# A nanobody against a carboxypeptidase-like regulatory domain

The target was a carboxypeptidase-like regulatory domain-containing protein from Bacteroidota.

Target sequence: MKKRIATLILLATVYSVSLLAGNETKNSGPESAASSTLSMVVKDKLTGEPLAGVLITIGEIGAKAYTNLDGTCQMYNIPAGKYNISTSYVSYTEKILKEIKVSAGEPASIEIDLTPAR

Starting nanobody, numbered sequentially along the chain: QVQLVESGGGLVQAGGSLRLSCAASGSIGIMYIFGWYRQAPGKQRDFLAVIKLDGTTNYADSVKGRFTISRDNAKNTAYLQMNSLKVEDTAVYYCAARPRGPSSRAYWGQGTQVTVSS

The two are predicted to dock like this:
């Protein structure tokens, strides 16, 4: 989630400070510095077609989400660490991405290619 | 110009049913995939179901067994049959659809309100 928070309180300090206009002095919001956003794109390995409705699970933290019609999926507030990411989709072979590193404050992007089941 | 028009929303008592429709129009071919999503106030948009051109479906666990997605390819239209509705199903319901192709992007409707009263 990319949200800029601007407050009118900042205008009251412009006259007495080194002109740090538009900035709020605390970095508060729903996101924390000890976590990150994990962004994924899931596609058919042979055709490149984005795959919608794929279930993505990170069992270590109980997180799950489904891909959008563009094949994209975002999971917010993922604590820093290493994770195994499981995919599940009808008519496709299950895939597990192992030891995916998530670093605090650094959004991660992963492309996942799935193979149709025989 | 591609347009997705949802219809069929409204007020319904808990335990009731509604059928939503989403018609795709404009100078386009048949949509490869349709999806239904919903968003309750203050919450993230949730995946509900998708249906591909060949009739393959996938559902979020939260609605499996109660909701059925279907499509009429001659009308380039998707439907969501919602049975056994609960108060927590109250949300704005969105249709999305995407043509075939790795570079295609999803189109989104404006949404239709579904309100389930106890």
């Amino acid at each position: 989630m990319k949200k800029r928070i601007a407050t009118l309180i900042l205008l009251a300090t412009v006259y007495s400070v080194s002109l740090l206009a538009g900035n709020e002095t605390k970095n508060s919001g729903p996101e924390s510095a000890a976590s990150s956003t994990l962004s994924m794109v899931v596609k058919d390995k042979l055709t490149g077609e984005p795959l919608a409705g794929v279930l993505i699970t990170i069992g270590e933290i109980g997180a799950k989400a489904y891909t959008n019609l563009d094949g994209t999926c975002q999971m917010y507030n993922i604590p820093a660490g290493k994770y195994n990411i499981s995919t599940s989709y009808v008519s496709y072979t299950e895939k597990i991405l192992k030891e995916i590193k998530v670093s605090a404050g650094e959004p991660a992007s992963i492309e996942i290619d799935l193979t149709p089941a025989r | 110009q591609v347009q997705l028009v949802e219809s069929g929303g409204g007020l319904v008592q808990a335990g009731g049913s509604l059928r939503l429709s989403c018609a795709a129009s404009g100078s386009i071919g048949i949509m490869y995939i349709f999806g239904w999503y919903r968003q309750a106030p203050g919450k993230q948009r949730d995946f509900l179901a998708v249906i591909k051109l060949d009739g393959t479906t996938n559902y979020a666990d939260s609605v499996k067994g109660r909701f059925t997605i279907s499509r009429d390819n001659a009308k380039n239209t998707a439907y969501l049959q919602m049975n056994s509705l609960k108060v927590e199903d109250t949300a704005v319901y969105y249709c999305a659809a995407r043509p075939r192709g790795p570079s295609s992007r999803a189109y989104w409707g404006q949404g239709t309100q579904v309100t389930v009263s106890s």

Every structure and outcome here was computed, not measured in an experiment.

## The loops around target L69 and E49

We began with G to T at position 35 and G to D at 101. Predicted call: weaker binding than the start, our first working design. In CDR1, binder G35 had grazed target L69; in CDR3, G101 had hydrogen-bonded through its backbone to target E49. No reliable pose emerged to explain the loss.

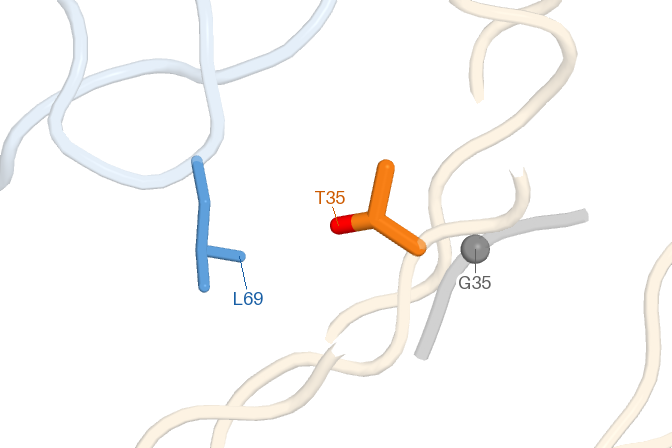
G to T at 35 near target L69, with old side chains gray, new ones orange and target residues blue. The close-ups each come from a single predicted structure, whose polar contacts are dashed; the text goes by what most predictions agree on, which may be fewer bonds.

Next came Y to R at position 32, G to L at 35 and A to D at 96. Predicted target engagement fell sharply. Binder Y32 had rested against target E49, and A96 against L69. The new pose was uncertain, but crowding or charge beside that hydrophobic leucine may have hurt.

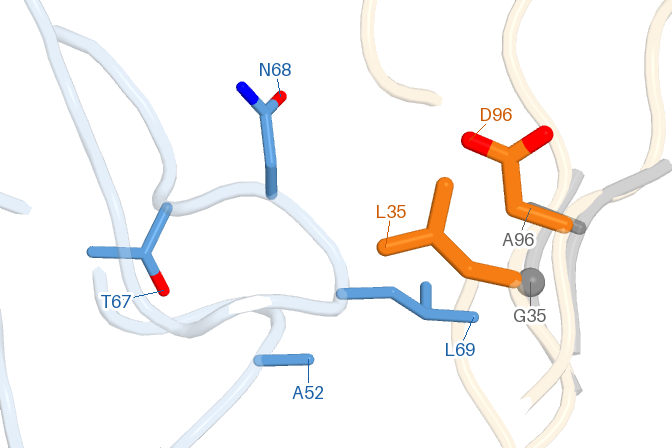
G to L at 35 and A to D at 96, overlaid on the earlier pose near target A52 and L69.

The mutant carrying V to G at position 50 and A to F at 97 underperformed the working design in predicted binding. Binder V50, in CDR2, had packed against target A52, while A97 had skimmed L69. Without a dependable pose, neither lost packing nor added bulk could be blamed.

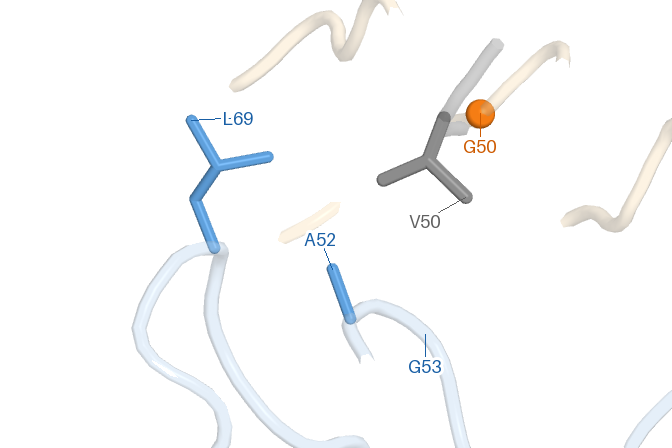
V to G at 50 near target A52, G53 and L69.

We then looked at Y to E at position 32 and R to L at 105. Predicted call: little change. Binder E32 put like charge beside target E49, and L105 gave up a faint contact with D70. Apparently this pose tolerated both.

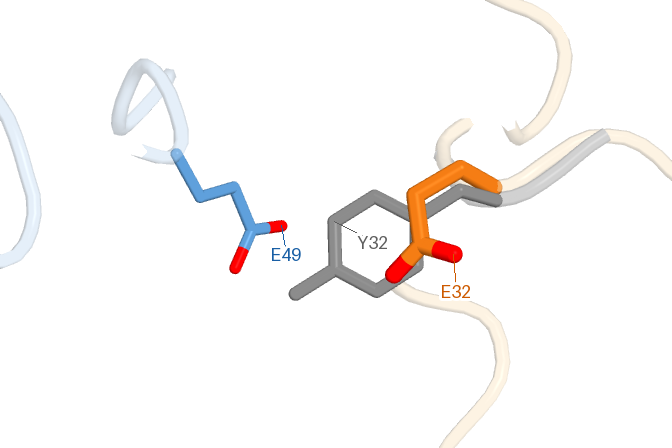
Y to E at 32 beside target E49.

## CDR2, CDR3 and the target backbone

With N to Q at position 58, R to K at 98, R to S at 100 and P to D at 102, predicted engagement was comparable. Binder Q58 kept the hydrogen bond to target G53's backbone and the packing on Y89. K98 merely packed on L69, losing arginine's salt bridge to E49 and bonds to the P50 and L69 backbones. Positions 100 and 102 lost contact. The contacts didn't explain why this cost so little.

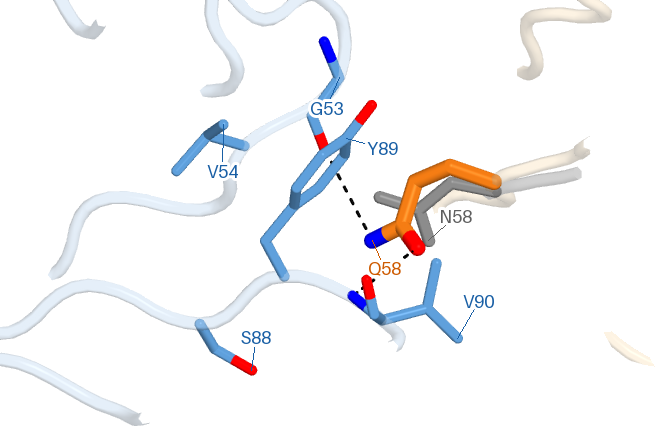
N to Q at 58 near target G53, S88, Y89 and V90.

A binder carrying Y to E at position 32 and R to G at 100 roughly matched the working design in predicted binding. Binder E32 again sat near target E49, position 100 lost its slight touch there, and framework Y37 gained packing on target N68.

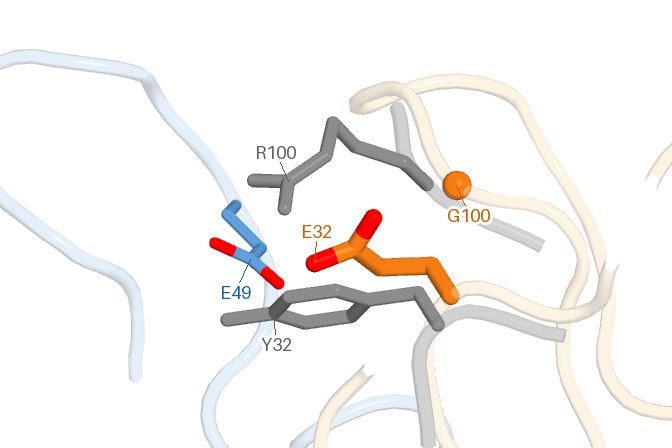
Y to E at 32 and R to G at 100, with target E49.

Then came T to E at position 57 and R to P at 100. Predicted call: essentially unchanged binding. The old residues had only brushed target V90 and E49, respectively, so there was probably little to lose.

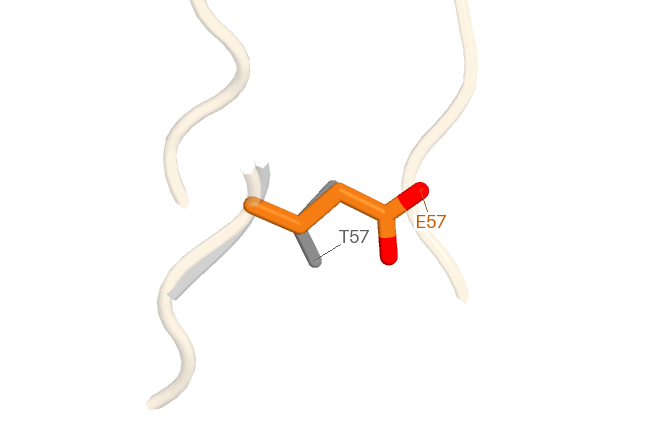
T to E at 57, with the old binder overlaid on the new pose and no target residue close enough to draw.

For N to S at position 58, R to E at 100 and G to A at 101, modelled engagement stayed level. Serine's small hydroxyl side chain still bonded to target G53's backbone, and packing on Y89 remained. Binder positions 100 and 101 let go of E49.

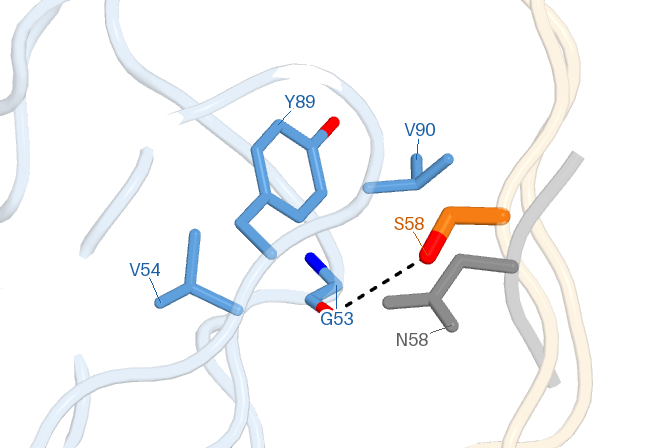
N to S at 58 near target G53, Y89 and V90.

## Where CDR1 and CDR3 meet the target

The mutant with I to G at position 33, G to D at 35, P to R at 102 and A to G at 106 fell short in predicted binding. Binder I33 and A106 had packed on target L69, and P102 on G48. No trustworthy pose remained; stripping hydrophobic cover from L69 while adding charge nearby was a plausible cause.

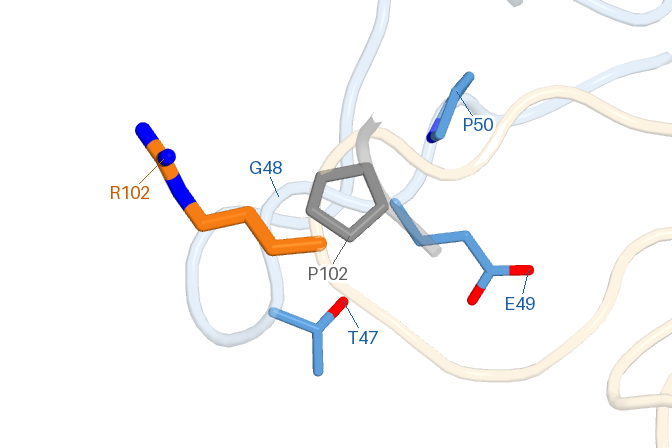
P to R at 102 near target G48, E49 and P50.

We next saw G to T at position 35 with G to E at 101. Predicted call: much weaker binding. Again the pose was unresolved. Threonine may have crowded target L69, or the acid may have repelled target E49.

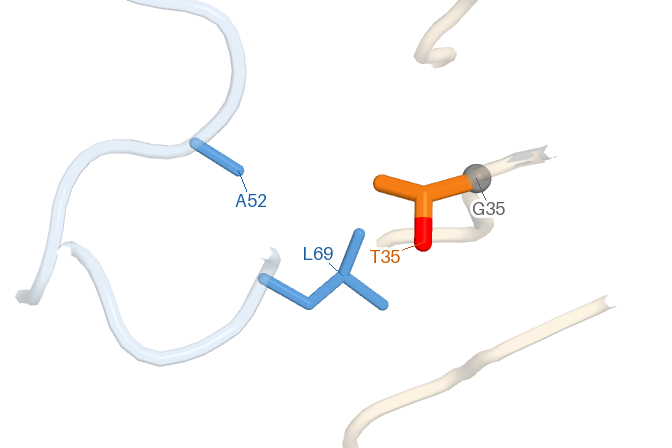
G to T at 35, overlaid on the earlier pose near target A52 and L69.

## CDR2 and the target's S88 to S91 stretch

With V to T at position 50, T to A at 56, Y to F at 59 and R to E at 105, predicted engagement was similar. Binder T50 only grazed target A52, where valine had packed. Position 56 stayed out of contact, while 59 and 105 shed marginal contacts with target Y66 and D70.

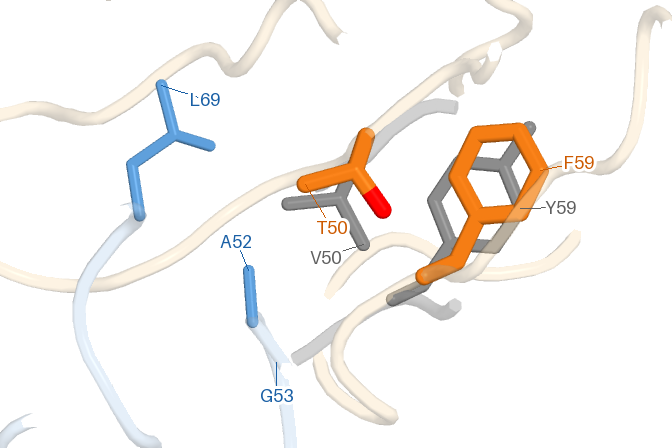
V to T at 50 and Y to F at 59, with target A52, G53 and L69.

The binder carrying I to S at position 30, N to K at 58 and G to R at 101 outperformed the working design in predicted binding, and replaced it. K58 kept target Y89 but lost the G53 bond; S30 and R101 made no steady contact. The pose shifted: binder Y37 moved its backbone-directed bond from target L69 to T67, R98 and W108 gained packing on target D70 and N68, and V50 and A60 lost theirs. No single replacement accounted for the gain.

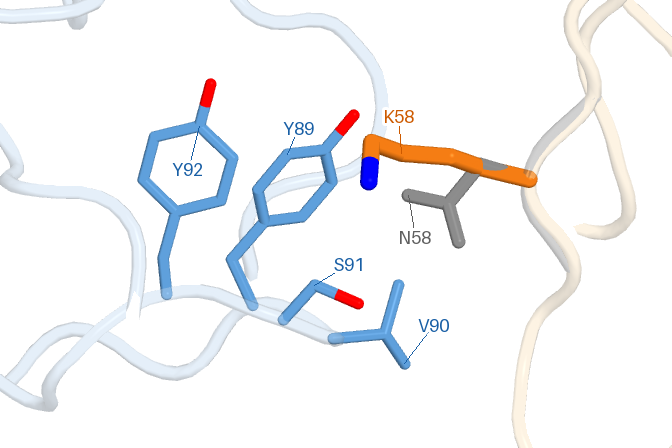
N to K at 58 near target Y89, V90 and S91, with the old binder overlaid on the new pose.

On that background came T to D at position 56, T to S at 57, K to Q at 58 and P to S at 102. Predicted call: stronger binding, so all were kept. Binder D56 newly hydrogen-bonded to target S91, and Q58 to the backbones of G53, S88 and V90, as suits an amide that both donates and accepts. S57 and S102 made only glancing contacts. The pose moved again, restoring binder Y32's packing on target E49 and V50's on A52, while I33's packing on L69 loosened. The polar network probably helped, though Q58 had brought no gain in an earlier combination.

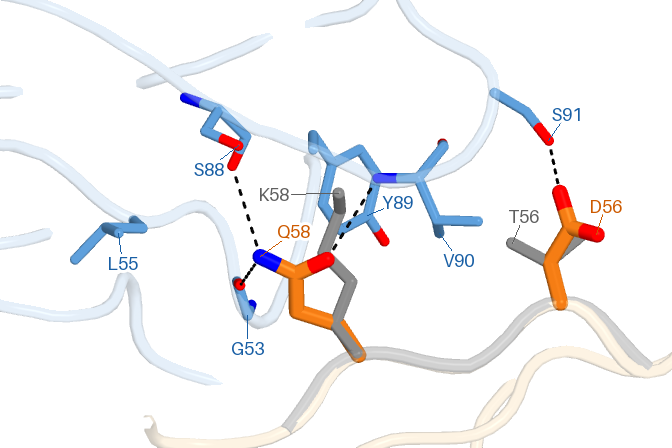
K to Q at 58 and T to D at 56 near target G53, S88, V90 and S91, with the old binder overlaid on the new pose.

## Across the face from target E49 to S91

With S to T at position 30 and I to V at 33, predicted engagement improved, giving a new working design. Binder T30 made no steady contact, V33 lightly touched target L69 as well as A52, and binder K52 stopped packing on target Y89. These small differences didn't explain the improvement.

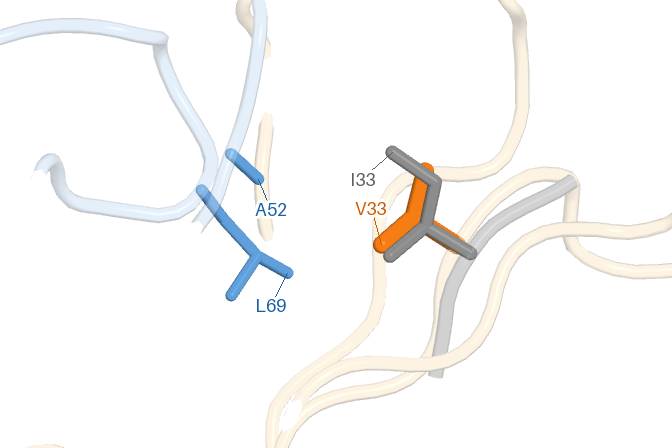
I to V at 33 near target A52 and L69.

The mutant carrying Y to K at position 32, K to F at 52, S to T at 57 and R to K at 98 badly underperformed in predicted binding. Binder Y32 had hydrogen-bonded to target E49, K52 had formed a salt bridge with it, and R98 had held the P50 and L69 backbones. No credible pose survived, perhaps because these anchors changed together.

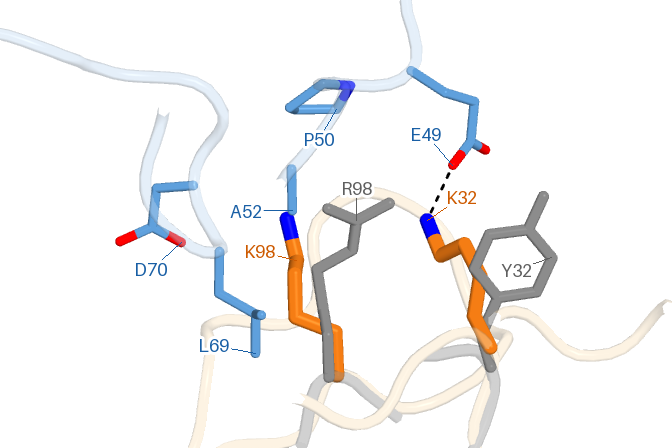
R to K at 98 and Y to K at 32 near target E49, P50 and L69.

We also looked at S to E at position 57 with R to K at 98. Predicted call: far weaker binding. Position 57 still skimmed target V90. Binder K98 held L69 but lost P50, and S104 left target D70. Arginine's branched tip can bridge backbone carbonyls better than lysine, which may have mattered more here than in the starting pose, though E57 could have contributed.

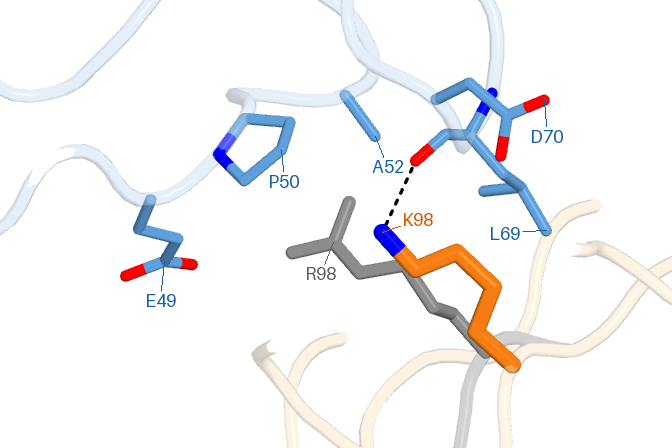
R to K at 98 near target P50, L69 and D70.

With Y to F at position 32, G to N at 35, D to R at 56 and S to H at 104, modelled engagement dropped steeply. Lacking a hydroxyl, binder F32 lost target E49, as did R101. R56 touched S91 without hydrogen-bonding, H104 left D70, and N35 only grazed A52 and L69. Any of these could have contributed.

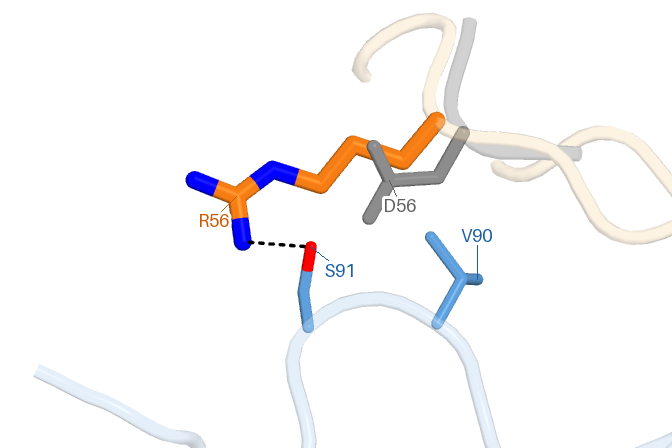
D to R at 56 near target V90 and S91.

The binder carrying G to Y at position 35 and S to V at 57 trailed far behind in predicted binding. Y35 packed on target A52 and L69, but the pose shifted, pulling binder Y32 off target E49 and V50 off A52. Since V57 still just brushed V90, the ring had probably acted as a wedge.

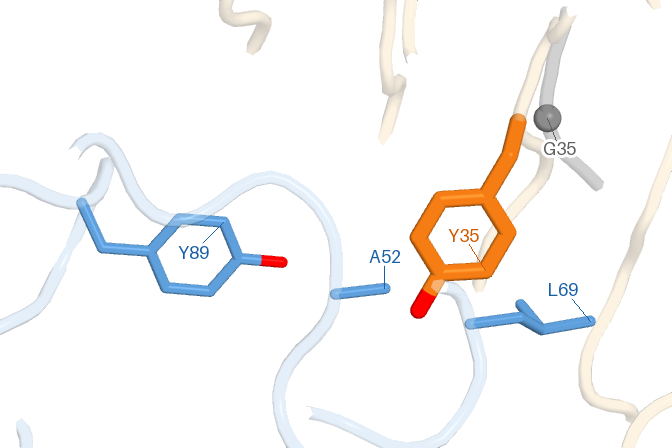
G to Y at 35 near target A52, L69 and Y89.

Then came G to S at position 29, D to S at 56, S to T at 57 and S to K at 104. Predicted call: much weaker binding. Binder S56 lost target V90 and S91, Q58 lost its V90 bond, and K104 only skimmed P50 and D70. Positions 29 and 57 changed little, so the frayed CDR2 network was a likely contributor.

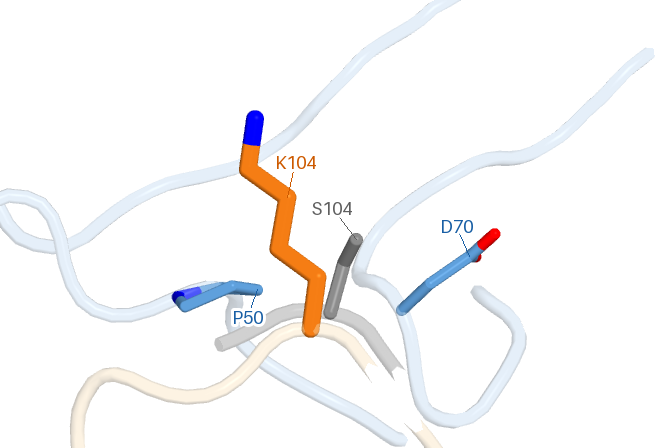
S to K at 104 near target P50 and D70.

## The whole interface

The best design carried T30, V33, D56, S57, Q58, R101 and S102. It had a confidently modelled interface and was predicted to bind far better than the start.

Final sequence: QVQLVESGGGLVQAGGSLRLSCAASGSIGTMYVFGWYRQAPGKQRDFLAVIKLDGDSQYADSVKGRFTISRDNAKNTAYLQMNSLKVEDTAVYYCAARPRRSSSRAYWGQGTQVTVSS

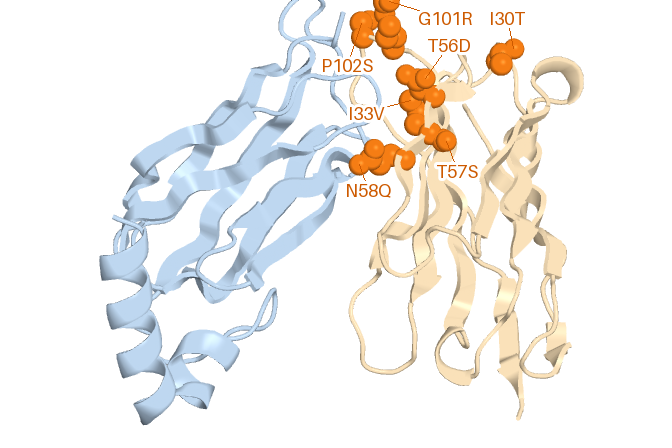
The final complex, with the target pale blue, the binder pale orange and side chains that differ from the start as orange spheres.

The predictions favored hydrophobic cover for target L69, from binder Y37, A96 and A106, and valine at binder 50 against target A52. Framework F47 and A60 lay on target Y66, while D61 paired with target K64. Around this core they favored polar partners: binder Y32 and K52 for target E49, R98 for the P50 and L69 backbones, D56 for S91, and Q58 for the G53, S88 and V90 backbones, with a small serine at 104 against D70.

They argued against any side chain at binder 35, since every mutant replacing that glycine fared worse, and against disturbing D56 or R98 in the final pose. Those replacements always came with others, so their individual costs remained inferences.